# Changes to a minibinder against the E3 ubiquitin ligase NRDP1

The target was E3 ubiquitin ligase NRDP1, isoform X1, from Paramuricea clavata.

Target sequence, possibly a single domain of the protein: MASYDTGYEDELFQHPVGPSSHCGICYNVVKNPVMCRHNEHLFCRACITRHLMNSQTCPSCLEPLTIDTLSQPSRTVMNLLSELKIHCQFFNRGCEKFIELGNLGRHVADCGFAPAVCSNEGCRLEVNKQDLLHHETAVCELRRV

Starting binder: MLEELKEELRREMRRLIAEHGGDIEKAAFLLTQIFHDMARRSSRHLSEEEQDELFFFHRDLHKEMKRIIAENQ

Predicted structure:
Amino acid sequence: MASYDTGYEDELFQHPVGPSSHCGICYNVVKNPVMCRHNEHLFCRACITRHLMNSQTCPSCLEPLTIDTLSQPSRTVMNLLSELKIHCQFFNRGCEKFIELGNLGRHVADCGFAPAVCSNEGCRLEVNKQDLLHHETAVCELRRV
Amino acid sequence: MLEELKEELRREMRRLIAEHGGDIEKAAFLLTQIFHDMARRSSRHLSEEEQDELFFFHRDLHKEMKRIIAENQ
């Protein structure tokens, strides 16, 4: 079974996030937001997609809803969500930045605290991406001299 | 009124665990329906702050219910 790409836990955000930015299924801050066509109830795309596999109704208002009838949030709603400040997923590895939610994907792709594995044969140590070259060339006991 | 609604949600959570503890997805769906119906019926009687408090109380109950059901399986 594929893992759900559920919303972001509230604890990751710099400031409290109001209920209007939360998914009506997972109750976390929405990820990849979509809306119910009828009453603009907000959901993570993954959460509502899984729900719609079993029920063709909005879980919040019970009106008919299908994947094809989901609507995109307005530009205003998307801008508000994108401006929320969130921790990088590598916070526990040392990335102490708060990133605008709209830029989180780009930041995570380039984050120096992302895990990286030494390429020297036999080593396989995991280090932060920003430290990888130094480890591979100067620190690793299995490096080529 | 807020406290009475919270007690109703807690009672419903316990009922869903007892009646649907073998089906975590169904229990989660039913609690969501109960909350949304409650929210619609009570919104004009609660301040915005009370509505926010009820939302987050329900969120915490929803997570607790799922944890309890998972532990019993």
């Amino acid at each position: 079974m594929a893992s759900y790409d559920t919303g972001y836990e509230d604890e990751l955000f710099q400031h409290p996030v109001g209920p209007s930015s939360h998914c009506g299924i997972c109750y976390n801050v929405v990820k990849n937001p979509v809306m119910c066509r009828h009453n603009e109830h907000l959901f993570c795309r993954a959460c509502i997609t899984r729900h719609l596999m079993n029920s063709q109704t909005c879980p919040s208002c019970l009106e008919p809803l299908t994947i094809d009838t989901l609507s995109q949030p307005s530009r205003t709603v998307m801008n508000l969500l994108s401006e929320l400040k969130i921790h990088c997923q590598f916070f526990n590895r040392g990335c102490e930045k708060f990133i605008e939610l709209g830029n989180l994907g780009r930041h995570v792709a380039d984050c120096g605290f992302a895990p990286a594995v030494c390429s020297n044969e036999g080593c396989r140590l995991e280090v932060n991406k920003q430290d990888l070259l130094h480890h591979e060339t100067a620190v690793c006991e299995l490096r080529r001299v | 009124m807020l406290e009475e609604l919270k007690e109703e949600l807690r009672r419903e959570m316990r009922r869903l665990i007892a009646e649907h503890g073998g089906d975590i997805e169904k229990a989660a769906f039913l609690l969501t329906q109960i909350f949304h119906d409650m929210a619609r019926r009570s919104s004009r009687h609660l301040s915005e702050e009370e509505q926010d408090e009820l939302f987050f109380f329900h969120r915490d109950l929803h997570k607790e219910m799922k944890r309890i059901i998972a532990e019993n399986q």

All structures and effects described here were predicted by a structural model, and none was verified by experiment.

## H36→D + F55→K

In the starting binder, H36 on helix 2 lay against target S60 and hydrogen-bonded to it, while F55 on helix 3 rested on target P19, H22 and Y27. The predicted interaction suffered in this mutant, and the starting design remained the running best.

The model could not place the mutant reliably, so there were no new contacts to read. Both changes put a charge against uncharged target residues, and lysine also gave up a ring that suited its three cyclic neighbors. Either could have caused the loss.

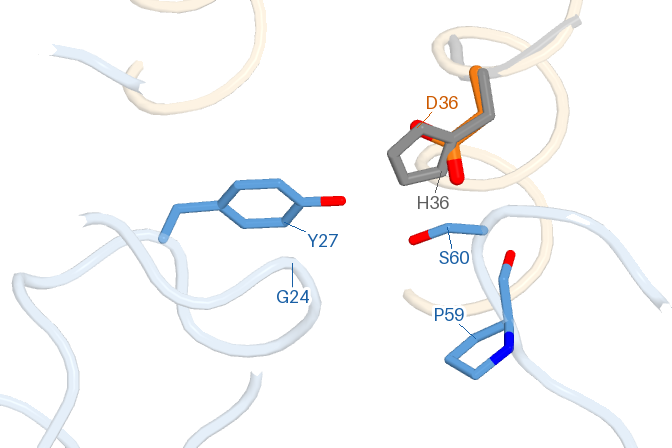
H36→D near target G24, Y27, P59 and S60, with the mutant laid onto the earlier pose; in the close-ups the old side chain is gray, the new one orange and the target's residues blue. Only one of the repeated predictions is pictured each time, with dashes for its possible hydrogen bonds; the discussion ignores those that don't recur across predictions.

## H58→W

Binder H58, on helix 3, sat against target Y27. With tryptophan there, the binder was expected to bind less avidly than the running best, and the change was dropped.

No dependable binding pose emerged. Tryptophan can pack well with tyrosine, but its fused rings may have needed more room than this spot offered.

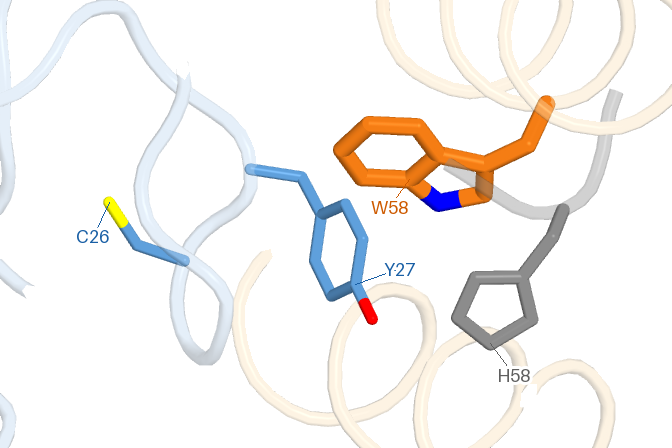
H58→W beside target C26 and Y27.

## H62→F

One turn farther along helix 3, binder H62 also touched target Y27. Swapping it for phenylalanine raised the predicted affinity, and this mutant became the running best.

F62 kept the contact with Y27 and extended it to target C26. A slightly larger, nonpolar ring probably covered this patch better, and it had no polar nitrogens to pull away from water. Nearby, binder T32 traded its hydrogen bond to Y27 for a packing contact.

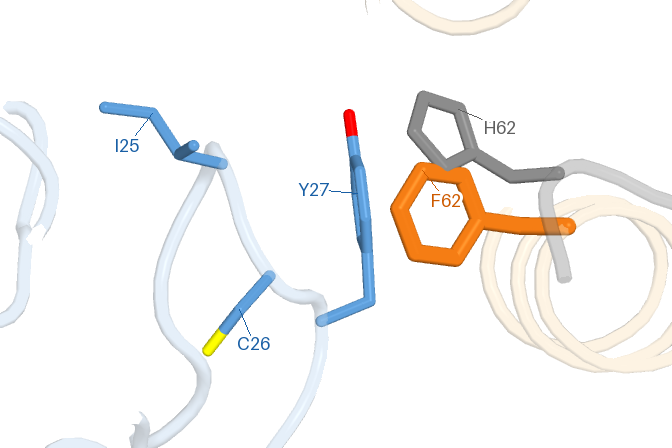
H62→F with target I25, C26 and Y27.

## D52→V

Binder D52, on helix 3, leaned on target P19. The valine mutant was compared with the running best, and its predicted binding was judged about equivalent, so D52 stayed.

V52 touched the same proline. Elsewhere, hydrogen bonds seen in the starting design reappeared, from binder Q33 to the target P59 backbone and from binder H36 to target S60, without a net benefit. The contact with P19 apparently did not depend on a charge at position 52.

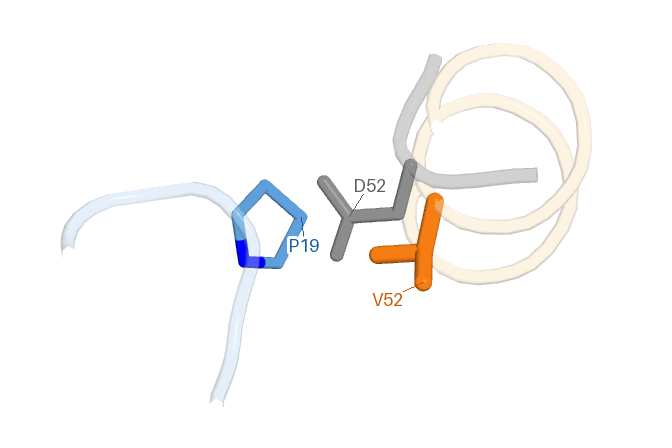
D52→V next to target P19.

## E25→V + T32→R

Both positions were on binder helix 2. E25 had formed a salt bridge with target R50 at the start but lay against target M1 in the running best, and T32 touched target Y27. The pair weakened the modelled interaction and was not kept.

The mutant's position on the target was uncertain. A long, charged arginine may have been hard to fit beside Y27, while valine removed an acid and is a relatively poor helix former. This mutant could not separate those effects.

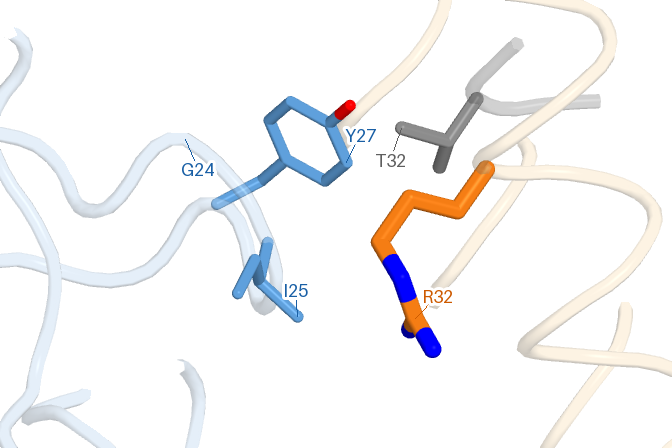
T32→R near target G24, I25 and Y27.

## Q33→R

In the running best, Q33 on binder helix 2 only grazed target P59 and L62. The arginine mutant was predicted to bind more avidly, and it took over as the running best.

R33 hydrogen-bonded to the backbone of target P59 and S60 and lay against L62. Arginine's reach likely explained the gain: its tip can donate hydrogen bonds to neighboring backbone carbonyls while its hydrocarbon stem rests on a leucine.

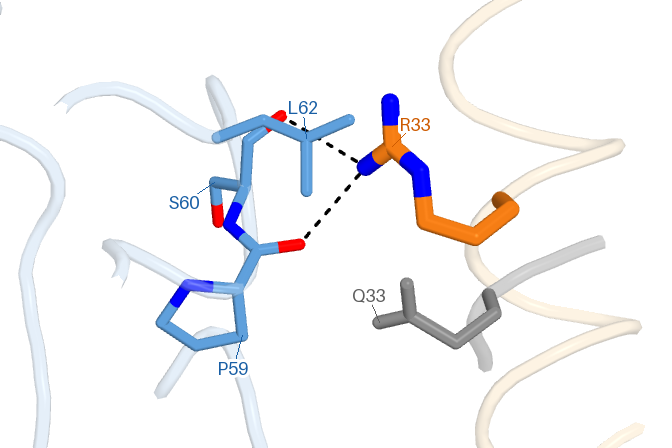
Q33→R with target P59, S60 and L62.

## T32→S

Binder T32 still touched target Y27 without hydrogen-bonding to it. When it was trimmed to serine, the computed affinity rose, and S32 was carried forward.

S32 both contacted Y27 and hydrogen-bonded to it, restoring a bond that had disappeared with H62→F. Losing threonine's methyl group plausibly freed the hydroxyl to find a better angle. A preference for something small here would also fit the earlier mutant containing R32.

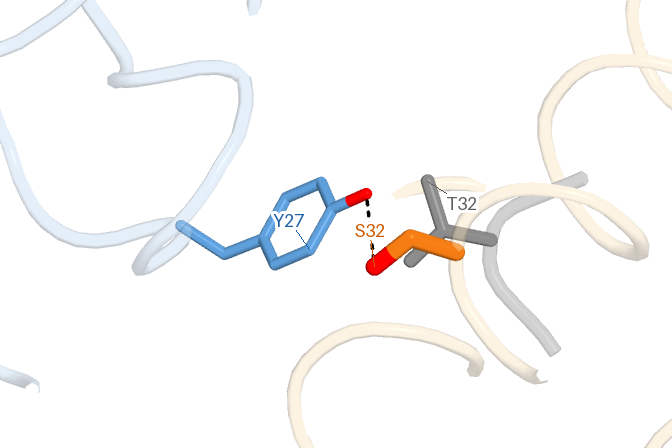
T32→S beside target Y27.

## H36→I + H58→F

Binder H36 lay on target S60 and hydrogen-bonded to its backbone, and binder H58 touched target Y27. Against the running best, this double mutant's predicted binding was judged better, and both changes were kept.

I36 rested on S60 without the hydrogen bond, and F58 took over the contact with Y27. Replacing polar rings with nonpolar side chains may have made these surfaces easier to bury, and phenylalanine did so without the bulk of the tryptophan tried earlier. Neither change was tested alone, so the credit belonged to the pair.

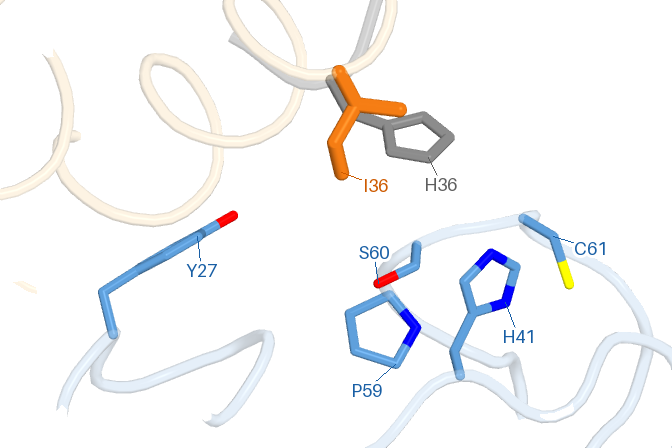
H36→I among target Y27, H41, P59, S60 and C61.

## E25→M

In the new running best, binder E25 again formed a salt bridge with target R50. The predicted interaction was essentially unaffected by methionine, and E25 was retained.

M25 lost the bridge and merely brushed target M1. The ion pair evidently contributed little, as often happens when water competes for both charges.

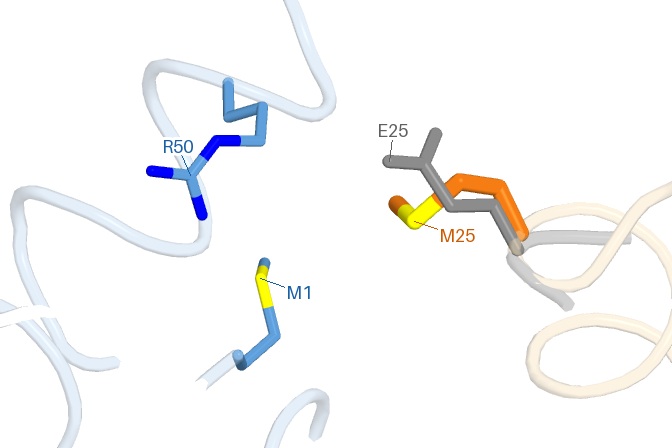
E25→M with target M1 and R50.

## E25→A

Here the same binder glutamate, paired with target R50, was cut back to alanine. The mutant was expected to bind about as avidly as the running best, which stayed in place.

A25 made no consistent contact with the target. Since even a methyl group sufficed, it seemed unlikely that methionine had been making up for a valuable salt bridge with its own packing.

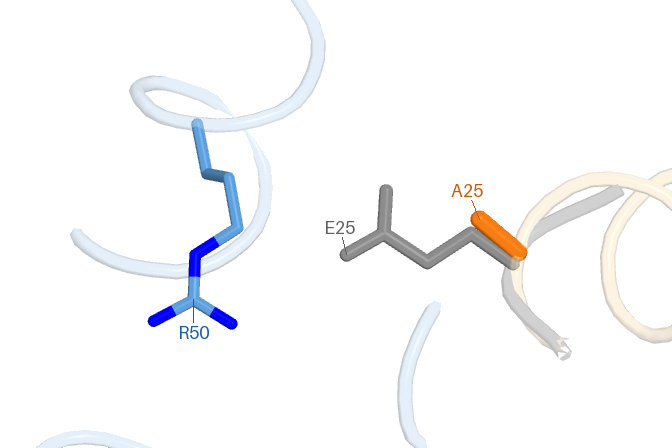
E25→A near target R50.

## F55→M + F58→V

On binder helix 3, F55 spanned target P19, H22 and Y27, and F58 also pressed on Y27. With both rings replaced, predicted affinity fell sharply, and the two phenylalanines were kept.

The model found no trustworthy arrangement for the complex. Both replacements were hydrophobic, which suggested that shape mattered as well as greasiness: methionine is flexible, valine is short, and neither offers a flat face to the target's rings. Both mutants lacking F55 had fared worse, but each carried a second change, so its own share remained unknown.

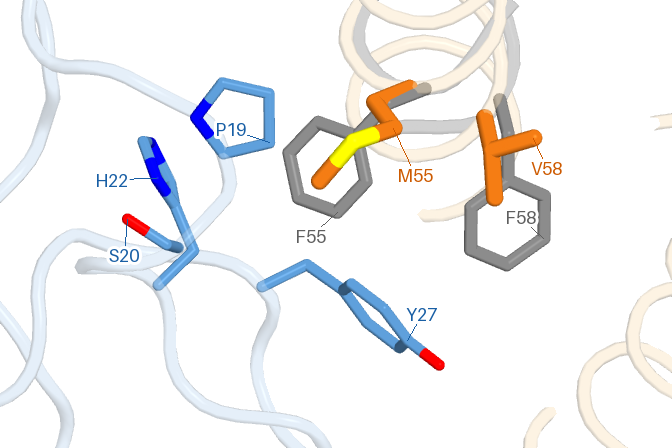
F55→M + F58→V near target P19, S20, H22 and Y27, with the mutant laid onto the earlier pose.

## E25→D + D52→E

This mutant shortened the binder acid that paired with target R50 and lengthened the one that touched target P19. Its modelled binding was judged equivalent to that of the running best, and neither change was adopted.

D25 still reached R50, and E52 still rested on P19. Binder F56 lost a contact with target G18, at no evident net cost. Both changed positions appeared tolerant of a small difference in length.

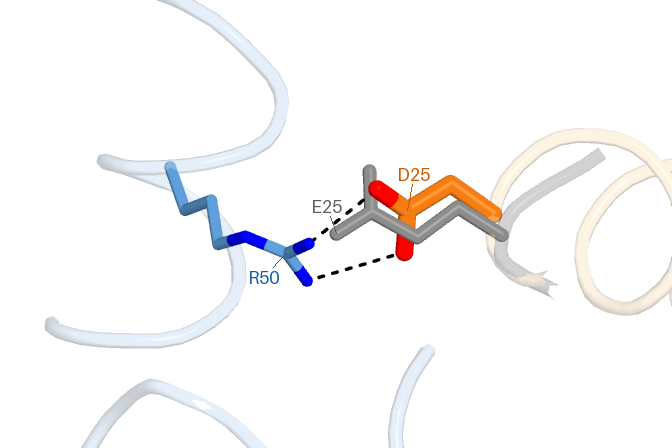
E25→D with target R50.

## F56→W

Binder F56, on helix 3, lay along target G18, P19 and H22. The predicted interaction suffered badly with tryptophan, so the change was discarded.

No reliable pose was obtained. Phenylalanine sat close to the target's loop backbone at the glycine and proline, and a larger ring there may have pushed the helix away. As at position 58, more aromatic surface did not translate into a better predicted fit.

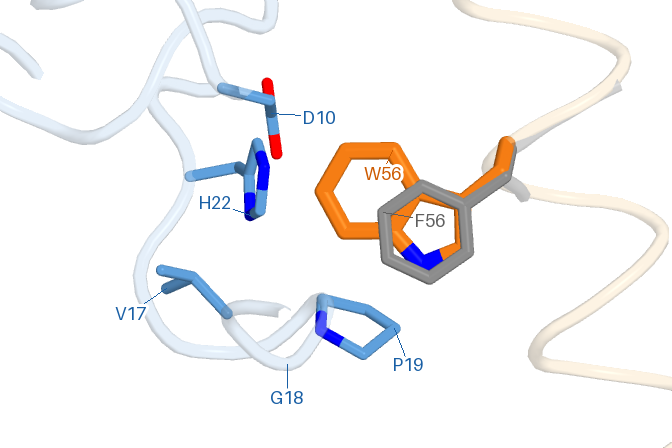
F56→W near target D10, V17, G18, P19 and H22, with the mutant laid onto the earlier pose.

## R40→P

R40, on binder helix 2, had hydrogen-bonded to the target S60 backbone at the start but by now made only glancing contact with that residue. The proline mutant was predicted to bind about as avidly as the running best, and R40 stayed.

P40 had no lasting contact with the target, and the contact between binder F56 and target G18 was lost. The arginine seemed dispensable. Proline usually disrupts helices, though, so this result was no assurance that the binder would fold equally well.

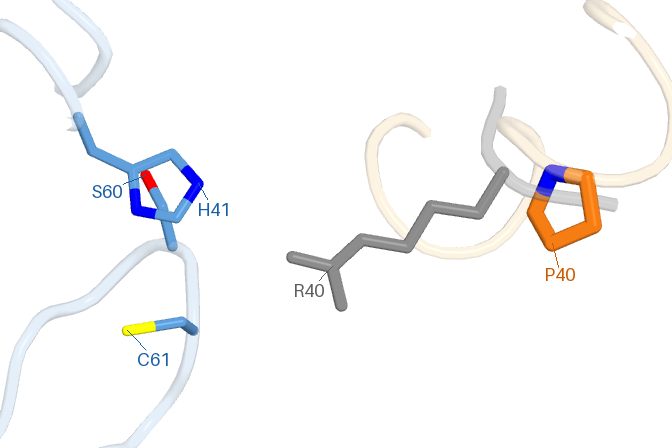
R40→P near target H41, S60 and C61.

## E25→R

This change reversed the charge of binder E25, the salt-bridge partner of target R50. The computed affinity fell, and the running best was unchanged.

R25 lay against R50, bringing two positive charges close together. Repulsion was the likely cause, since simply removing the acid with methionine or alanine had made little difference.

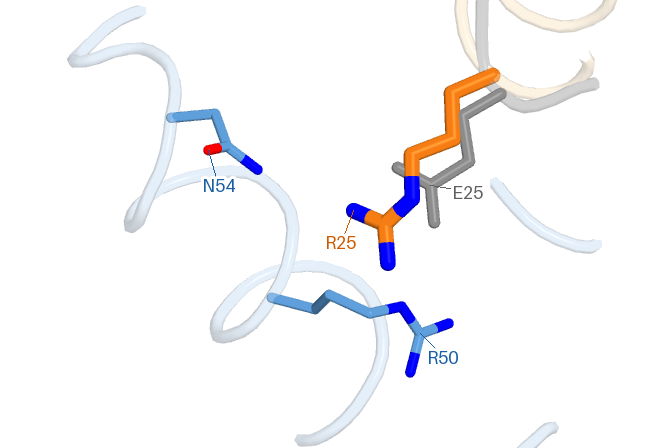
E25→R with target R50 and N54.

## E25→Q

Glutamine kept the shape of binder E25 while removing the charge that paired with target R50. Compared with the running best, this mutant's predicted binding came out about the same, and it was not carried forward.

Q25 formed no persistent target contact. That agreed with the other single changes here: neutral side chains were acceptable, and only the positive one carried a penalty.

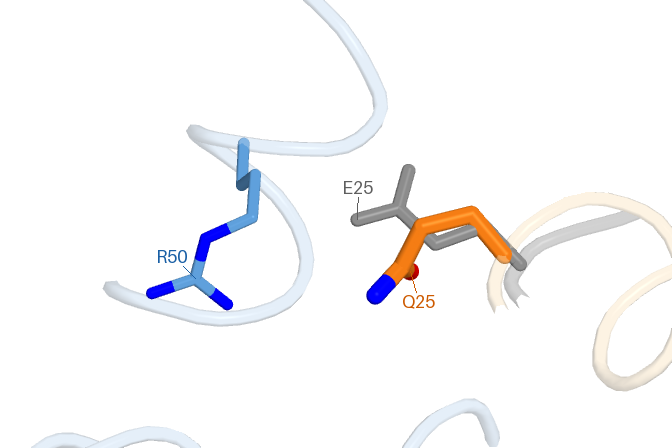
E25→Q near target R50.

## R59→A

Binder R59, on helix 3, formed a salt bridge with target D10 and lay against both D10 and Y27. The modelled interaction suffered severely with alanine, and the change was rejected.

The binder shifted to a different pose, in which A59 only skimmed target I67 and D68, and binder S32 lost its hydrogen bond to Y27. Arginine had probably held helix 3 in register by combining an ion pair with packing. Alanine removed both, so the loss could not be assigned to charge alone.

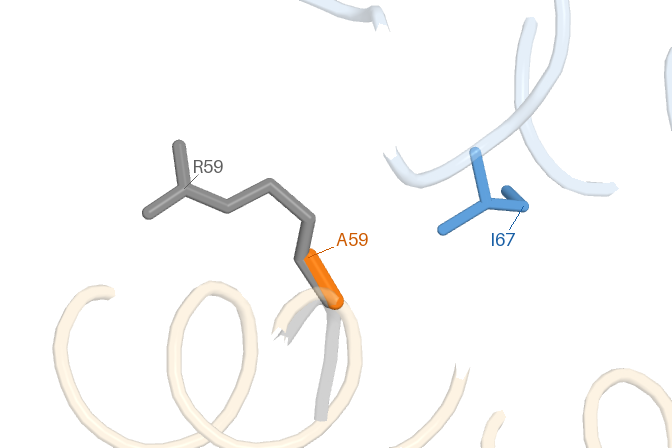
R59→A near target I67, with the previous binder laid onto the new pose.

## The resulting design and what the target favors

The best design overall combined T32→S + Q33→R + H36→I + H58→F + H62→F. It was predicted to bind far better than the starting binder, with a confidently modelled interface.

Final binder: MLEELKEELRREMRRLIAEHGGDIEKAAFLLSRIFIDMARRSSRHLSEEEQDELFFFFRDLFKEMKRIIAENQ

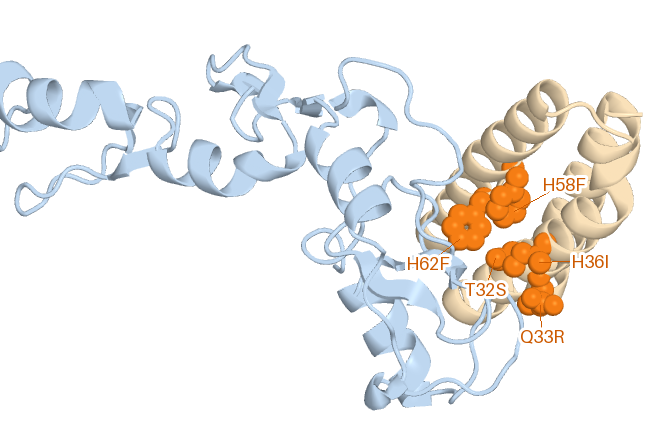
The whole final complex, with the target in pale blue, the binder in pale orange and the side chains that differ from the start as orange spheres.

The predictions favored an interface built around target Y27, surrounded by binder F55, F58, F62, R59 and S32. On helix 3, they favored phenylalanine at 55 and 56 over the target's P19 and H22, phenylalanine at 62 reaching C26, and arginine at 59 pairing with D10. Support for F55 and F58 came from double mutants and was less direct.

On helix 2, they favored a small hydroxyl at 32 to hydrogen-bond with target Y27 and an arginine at 33 to reach the backbone of P59 and S60. Isoleucine at 36 did well against S60 when introduced together with F58. Binder F29 touched target P59, and binder K63 bonded to target E9 and N28, but neither position was varied. Binder positions 25, 40 and 52 looked more forgiving.

The predictions argued against tryptophan at binder position 56 or 58, cutting R59 back to alanine, and placing a positive charge at 25 beside target R50. With less certainty about the individual culprit, they also disfavored replacing the rings at 55 and 58 with aliphatic side chains, or putting charges at 32, 36 and 55.